Nanobody mutations at a helical surface of dynein light chain

The nanobody covers a largely helical surface of dynein light chain, where small hydrophobic side chains lie among lysines and glutamates.

Target sequence: MSMQPVLKASDISPELKNDIFAISLKAVQEFSLEREIAGVVKKELDVKHGSTWHVIVGRSFGSYVTHEKGHFMYYYIGQLAFLVFKTA

Starting nanobody: EVQLAESGGGLVEPGGSLRLSCAASGRTSGIVRMGWGRQAPGKQRELVATITLLGFTKYVDSVKGRFTISRDNAKNTVYLQMNSLKPEDTAVYYCNALQSIGDTEGEDSWGQGTQVTVSS

Predicted starting complex, target first:
């Protein structure tokens, strides 16, 4: 059963949001380990949208980050939380 | 390092088709994108088709709808299916692999090239 992403917090354009969701959904279909999912999402974003992206994937974590304007998303796919943001 | 071995080039009539193959070997774990570039006489090399780890593709406008890139991740191999070939597609076609681009600019690896000639 595929899970629709649930957006929790963001500073992002609609186009970039859609790209991040599409990449993340494909990643969870291909990989099961959180580190592998985070790795491939980061790599795909660096290729498509330029460096430098950072991705954290897990079930429970706190975070406090600084990000480039318009380049921050926090969302869930199923029980996995995704923190995705870009720095210069 | 990454080694790239191309095959499938040749001479074909306008409207014809060719399929290029490129096998990557060596240190392949860092590859984040593979693709095909081409260089016609007197022109700069241009990337014409790329495919990412997750299979997202990108094409230049001049080949959209005619060329299809695909990847076999188990074999570290990419293919370029070229249909409806035109004389303007005549070039040396080079396989390309981009290794990780994290905080440092990644460096492209290129194969030796395979000639594609579209002529009546």
């Amino acid at each position: 059963m595929s899970m629709q992403p649930v957006l929790k917090a963001s500073d992002i354009s609609p186009e970039l949001k859609n790209d991040i969701f599409a990449i993340s959904l494909k990643a969870v279909q291909e990989f099961s380990l959180e580190r592998e999912i985070a790795g491939v999402v980061k790599k795909e974003l660096d290729v498509k949208h330029g460096s430098t992206w950072h991705v954290i994937v897990g079930r429970s974590f706190g975070s406090y980050v600084t990000h480039e304007k318009g380049h921050f998303m926090y969302y869930y796919i199923g029980q996995l939380a995704f923190l995705v943001f870009k720095t210069a | 390092e990454v080694q790239l071995a191309e095959s499938g080039g040749g001479l074909v009539e306008p409207g014809g088709s060719l399929r290029l193959s490129c096998a990557a070997s060596g240190r392949t774990s860092g590859i984040v994108r593979m693709g095909w570039g081409r260089q016609a006489p007197g022109k700069q090399r241009e990337l014409v088709a790329t495919i990412t780890l997750l299979g997202f593709t990108k094409y230049v406008d001049s080949v959209k709808g005619r060329f299809t890139i695909s990847r076999d991740n188990a074999k570290n191999t990419v293919y370029l299916q070229m249909n409806s070939l035109k004389p303007e597609d005549t070039a040396v076609y080079y396989c390309n692999a981009l290794q990780s681009i994290g905080d440092t600019e990644g460096e492209d690896s290129w194969g030796q090239g395979t000639q594609v000639t579209v002529s009546s």

All structures and outcomes here are computed predictions of binding, not measurements. Residues are numbered sequentially along each chain, without an antibody numbering scheme.

At the start, the nanobody's CDR2 loop supplies most of the contact. Its Leu54 lies against target Lys26, Ala27, Glu30, Val40 and Glu44, its Leu53 against Val40, and its Phe56 against Ile23 and Lys26. Target Glu44 takes hydrogen bonds from binder Thr52 and the backbone of both leucines. In CDR1, Val32 meets target Lys43 and Val47, and Arg33 also touches Val47. Each design is compared with its parent, the best design so far.

1. Val32→Trp, Leu53→His and Leu54→Ser together rank far worse than the starting nanobody. Three aliphatic side chains that cover the target helices become bulkier or more polar, and no reliable binding arrangement emerges. Lost hydrophobic fit is plausible, but no single mutation can be blamed.

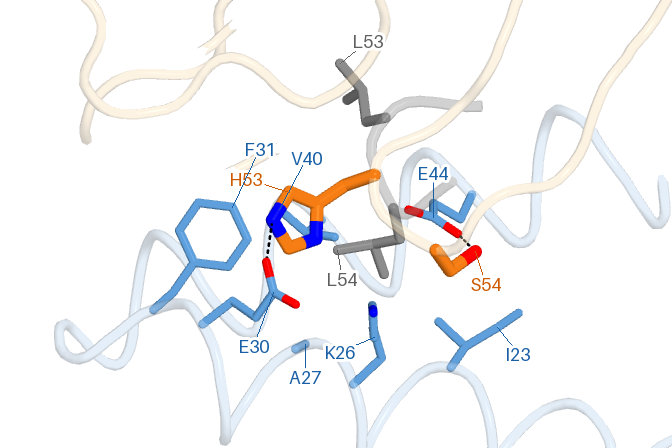
Leu54→Ser and Leu53→His, with old side chains gray and new ones orange, beside target residues in blue, including Lys26, Val40 and Glu44. The close-ups each come from a single predicted structure, whose polar contacts are dashed; the description keeps to bonds found in a majority of the models.

2. Leu53→Arg with Gly106→Tyr is expected to reduce affinity greatly. A long cation replaces the leucine on target Val40, while a ring replaces a CDR3 glycine that has no lasting contact. The complex is too uncertain to show what either new side chain does.

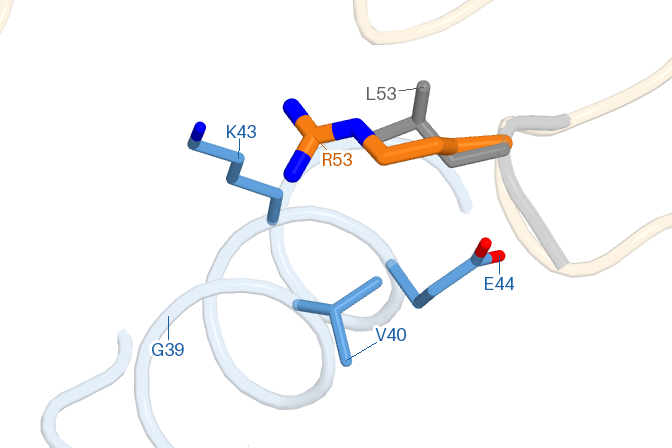
Leu53→Arg, overlaid on the parent's pose near target Val40, Lys43 and Glu44.

3. Combining Leu53→Arg, Thr57→Ile and Lys58→Phe gives a design that ranks far worse. Of these CDR2 positions, only 53 steadily touches the target in the parent. That makes it a suspect, but without a dependable pose, indirect effects of the other two remain possible.

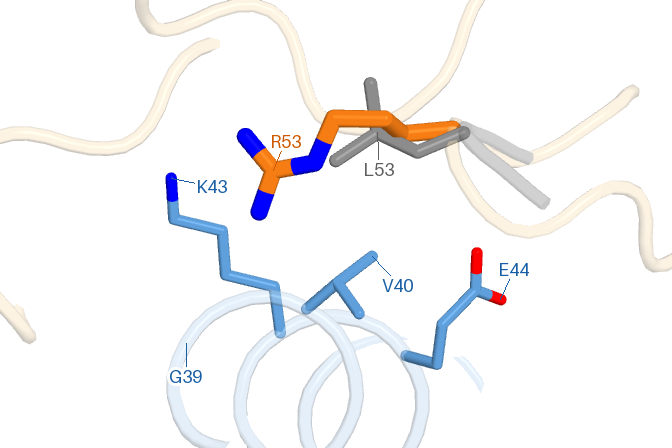
Leu53→Arg, set onto the parent's pose beside target Gly39, Val40, Lys43 and Glu44.

4. Ser29→Leu plus Thr52→Ser ranks worse. Serine keeps the hydrogen bond to target Glu44 but lacks threonine's methyl group and its packing against that residue. Binder position 29, in CDR1, makes no consistent contact before or after.

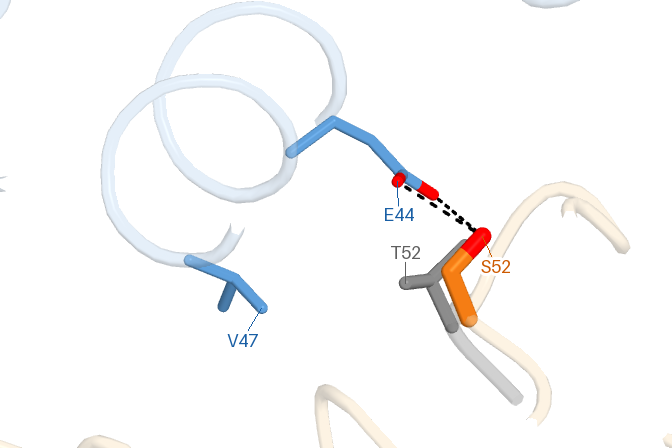
Thr52→Ser beside target Glu44 and Val47.

5. Leu53→Ile, Leu54→Met and Phe56→Leu are together expected to reduce affinity sharply. All three stay hydrophobic, yet the nanobody can no longer be placed with confidence. The target patch running from Ile23 across to Val40 appears to need particular shapes as well as nonpolar character.

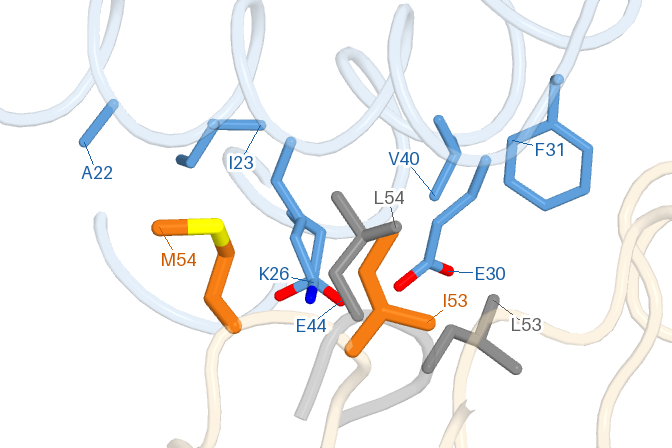
Leu54→Met and Leu53→Ile among target Lys26, Glu30, Val40 and Glu44.

6. Thr52→Ser alone ranks about level with the parent and is not kept. The hydrogen bond to target Glu44 survives, the packing on it goes, and binder Leu98 gains contact with target Val47, perhaps in compensation. This implicates Ser29→Leu in design 4, though the contacts do not explain why.

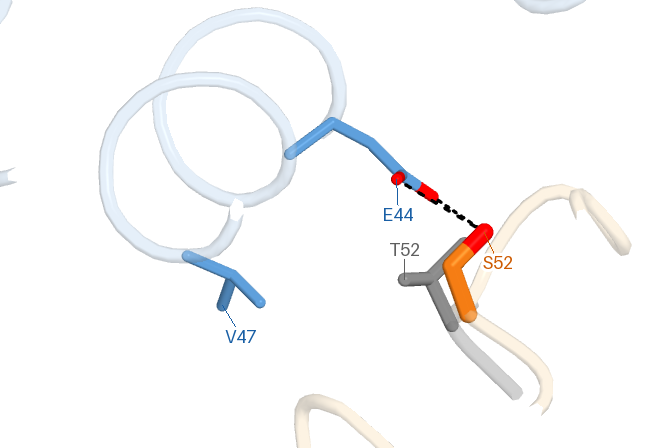
Thr52→Ser with target Glu44 and Val47 nearby.

7. With Arg33→Glu and Leu53→Asn, the design ranks far worse. One mutation reverses the charge beside target Val47, and the other puts a polar amide where leucine covers target Val40. Either could weaken nonpolar contact, but there is no trustworthy structure to consult.

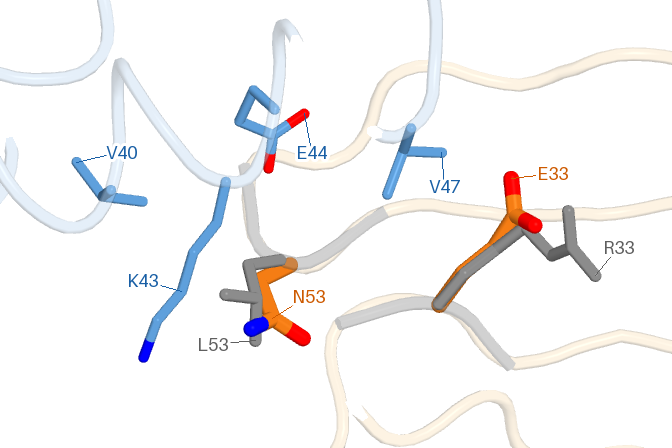
Leu53→Asn and Arg33→Glu near target Val40, Lys43, Glu44 and Val47.

8. By itself, Leu53→Arg is expected to reduce affinity. The nanobody adopts a different pose, in which position 53 leaves target Val40 and Glu44 and rests against target Arg59, bringing two positive charges together. In this parent, arginine seems unable to hold the loop where leucine does.

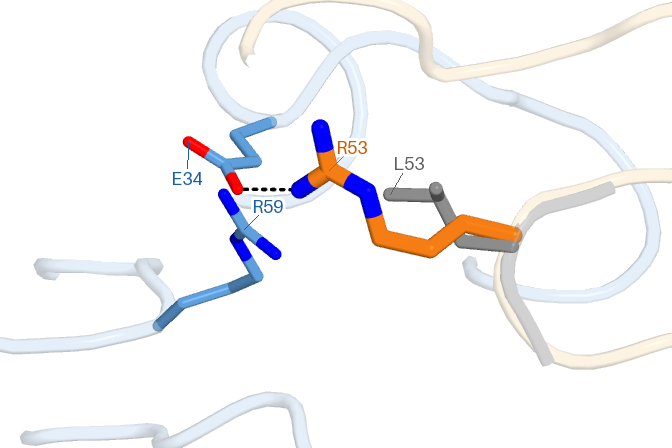
Leu53→Arg near target Glu34 and Arg59, with the parent overlaid on the new pose.

9. Arg33→Leu, Leu54→Gln and Asp103→Thr rank far worse as a set, and the binding geometry becomes uncertain. Glutamine would bring a polar group to leucine's site by target Ala27 and Val40, a likely cost. However, the mutations also alter binder Arg33's contact with target Val47 and binder Asp103's glancing one with target Thr52.

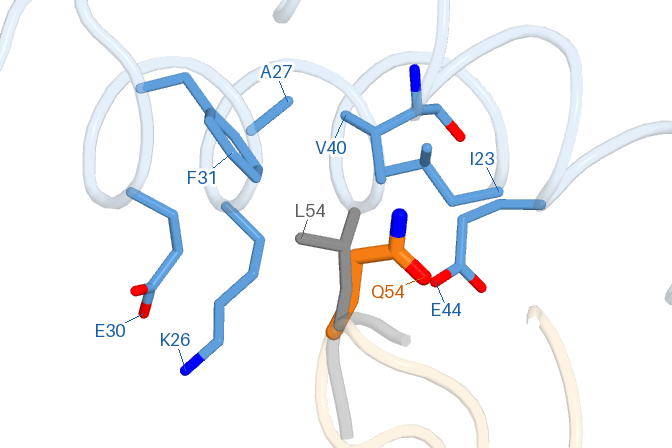
Leu54→Gln, superimposed on the parent's pose among target Lys26, Ala27, Val40 and Glu44.

10. The single mutation Leu54→Tyr is expected to reduce affinity greatly. Leucine fits between target Ala27 and Val40, bordered by Lys26, Glu30 and Glu44, whereas tyrosine yields no convincing complex. Its longer, rigid ring probably does not fit this space.

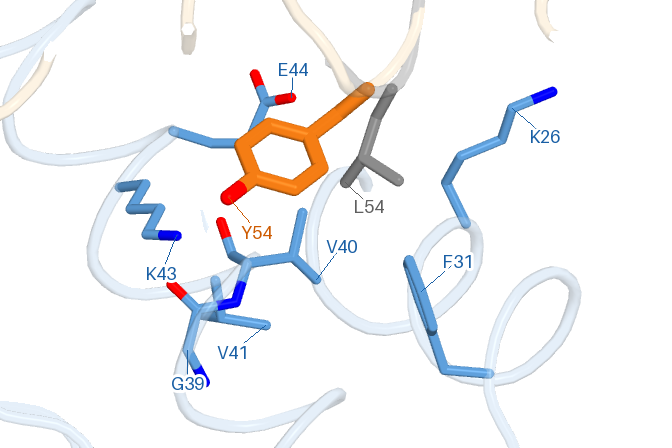
Leu54→Tyr, placed on the parent's pose near target Lys26, Phe31, Val40 and Glu44.

11. Leu53→Arg, Thr104→Asp and Gly106→Tyr together rank better, and this design becomes the parent. Arg53 keeps the backbone hydrogen bond to target Glu44 and trades contact with Val40 for a salt bridge to Glu30. Two previously unengaged CDR3 positions join in: Asp104 touches and hydrogen-bonds to target Thr52, despite the like charge of target Asp46 nearby, and Tyr106 does the same with Asp46. Binder Ser100 also reaches target Lys43. Only Thr104→Asp separates this from design 2, so it is decisive in this combination, perhaps by anchoring CDR3.

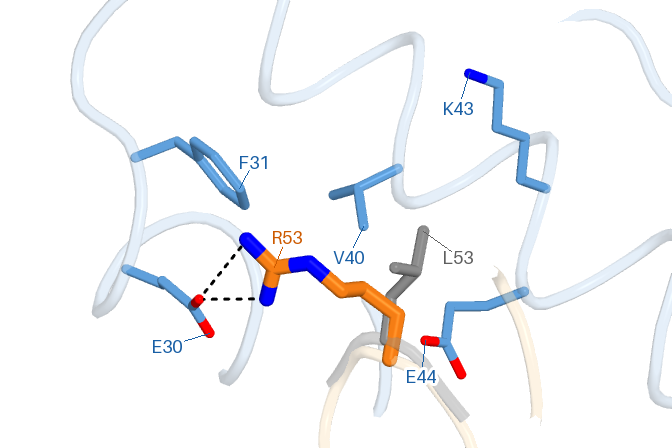
Leu53→Arg among target Glu30, Phe31, Val40 and Glu44.

12. Val32→Thr, Thr52→Ser and Tyr106→Thr rank far worse than the new parent, leaving no credible pose. Threonine adds polarity beside target Lys43 and Val47, and at binder position 106 it is probably too short to reach target Asp46. The individual effects cannot be separated.

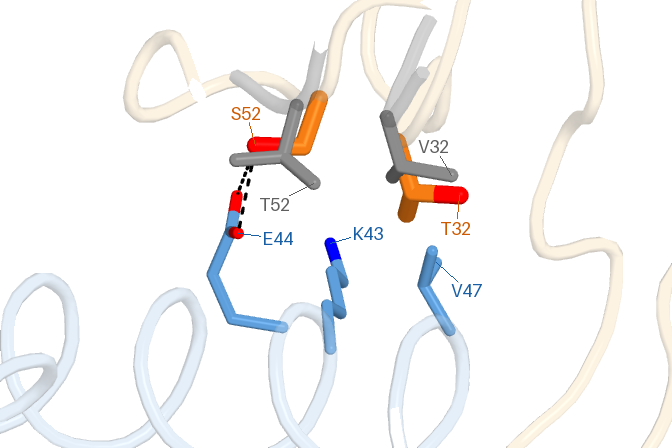
Val32→Thr and Thr52→Ser beside target Lys43, Glu44 and Val47.

13. On this parent, Thr52→Ser alone is expected to enhance affinity, and it is carried forward. As in design 6, serine keeps only the hydrogen bond to target Glu44, and binder Leu98 meets target Val47. Here the close approach of binder Asp104 to target Asp46 also disappears, which may explain why a formerly neutral mutation helps.

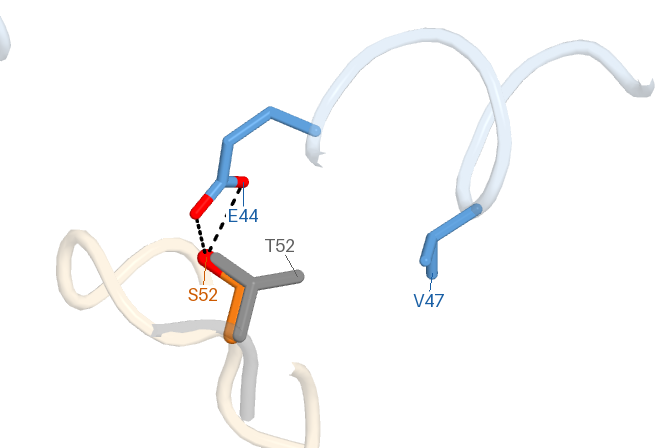
Thr52→Ser next to target Glu44 and Val47.

14. Phe56→Tyr ranks far worse. The parent's phenylalanine covers target Ala22, Ile23 and Lys26, while tyrosine retains the last two and hydrogen-bonds to the Ala22 backbone. These contacts hardly explain so large a drop, although stripping water from the hydroxyl may cost more than the bond returns.

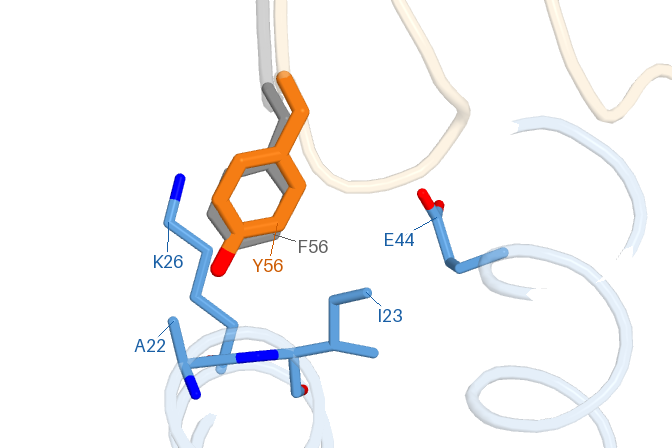
Phe56→Tyr beside target Ala22, Ile23 and Lys26.

15. Thr57→Ile with Gln99→Leu ranks better, and both pass into the parent. Neither position, in CDR2 and CDR3 respectively, holds a target contact before or after. Elsewhere, binder framework residue Lys75 gains a salt bridge to target Glu30, while binder Asp104 again approaches target Asp46. The benefit is presumably indirect, perhaps through loop conformation, and cannot be assigned to either mutation.

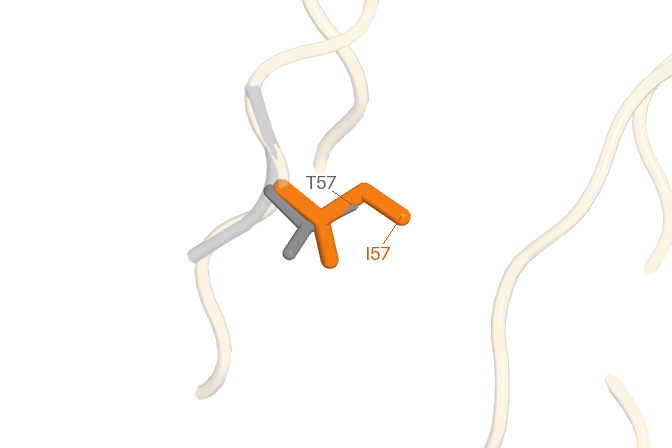
Thr57→Ile, with no target residue close enough to draw.

16. Phe56→Leu, Leu98→Pro and Asp104→Glu are expected to reduce affinity severely, and no pose is well supported. The ring over target Ile23 is lost, and proline constrains the binder backbone near target Val47. Glutamate also lengthens a side chain that, in this parent, bonds to target Thr52 and forms a salt bridge with target Lys42. Any of these could matter.

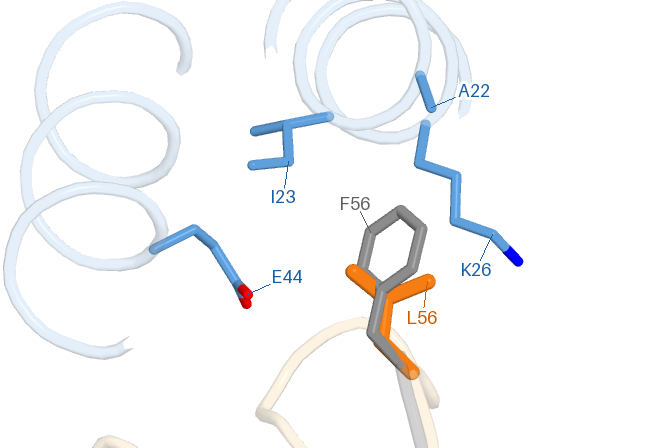
Phe56→Leu, overlaid on the parent's pose by target Ala22, Ile23 and Lys26.

17. Leu54→Trp ranks far worse. The parent's leucine nestles among target Lys26, Ala27, Val40 and Glu44, and with tryptophan the nanobody's placement is unresolved. The large indole probably crowds this site and may pull the binder backbone away from Glu44.

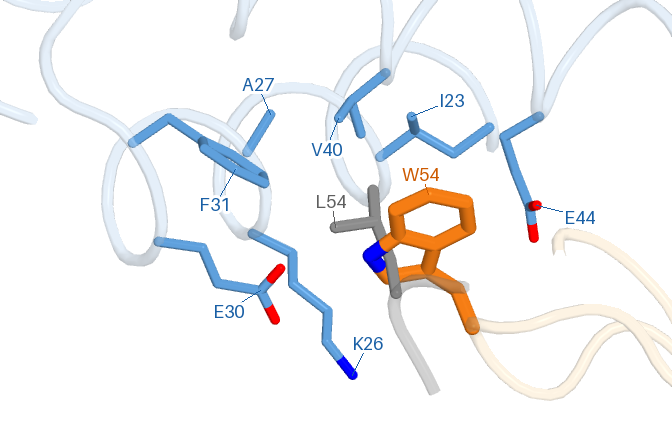
Leu54→Trp among target Lys26, Ala27, Val40 and Glu44.

18. Leu54→Tyr, made in the current parent, is again expected to reduce affinity greatly. As in design 10, no reliable complex results. The added CDR3 contacts and salt bridges apparently cannot offset a ring between target Ala27 and Val40.

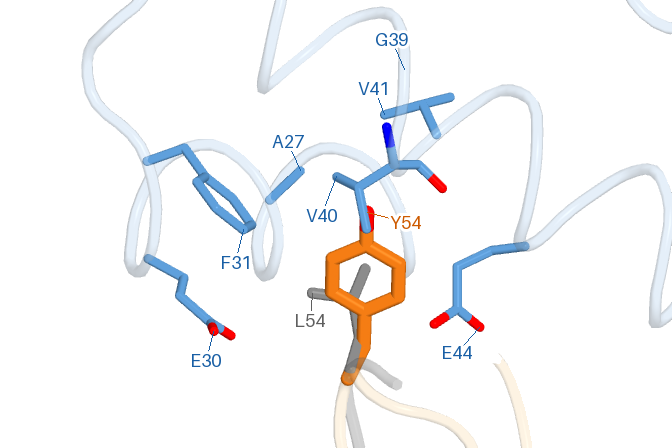
Leu54→Tyr, set onto the parent's pose near target Ala27, Glu30, Val40 and Glu44.

19. Leu54→Ile, Phe56→Trp and Tyr106→Phe rank far worse together, with no clear mode of binding. They shift a side-chain branch beside target Val40, enlarge the ring over target Ile23 and remove a hydroxyl by target Asp46. Each looks conservative, and their separate costs are unknown.

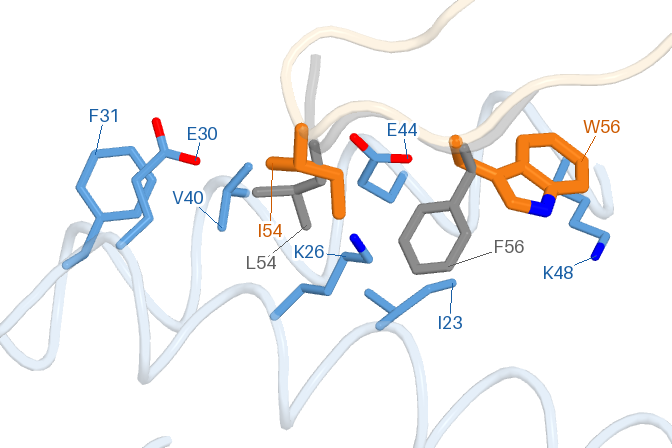
Leu54→Ile and Phe56→Trp, placed on the parent's pose near target Ile23, Lys26, Val40 and Glu44.

Design 15 is the best overall, ranking far better than the start with a confidently predicted interface. It carries Thr52→Ser, Leu53→Arg, Thr57→Ile, Gln99→Leu, Thr104→Asp and Gly106→Tyr.

Final nanobody: EVQLAESGGGLVEPGGSLRLSCAASGRTSGIVRMGWGRQAPGKQRELVATISRLGFIKYVDSVKGRFTISRDNAKNTVYLQMNSLKPEDTAVYYCNALLSIGDDEYEDSWGQGTQVTVSS

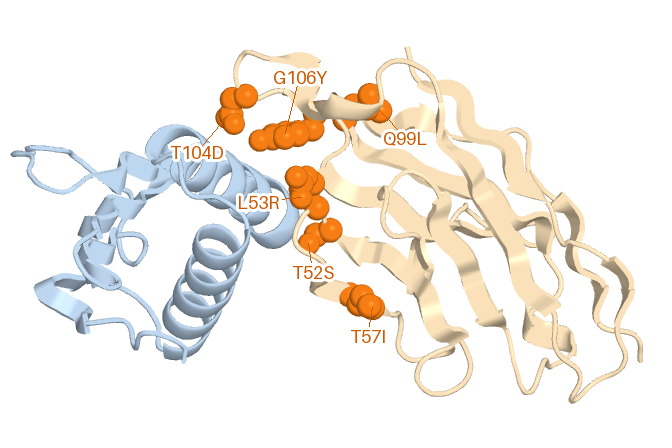
The final complex, with the target pale blue, the binder pale orange and side chains that differ from the start as orange spheres.

On this target, the predictions favor a closely fitted hydrophobic center: binder Leu54 between target Ala27 and Val40, and binder Phe56 over target Ala22, Ile23 and Lys26. Target Glu44 is held by a small hydroxyl side chain at binder position 52 and by the backbone of 53 and 54. Binder Val32, Arg33 and Leu98 cover target Val47.

Around that center, the predictions favor polar partners: binder Asp104 for target Lys42 and Thr52, binder Tyr106 for target Asp46, and the positive charges of binder Arg53 and Lys75 for target Glu30. Arginine at 53 is favored only in designs that also carry Asp104 and Tyr106. The predictions argue against large aromatic rings at 54, a hydroxyl on the ring at 56, and reshaping several hydrophobic contacts at once, even with similar residues.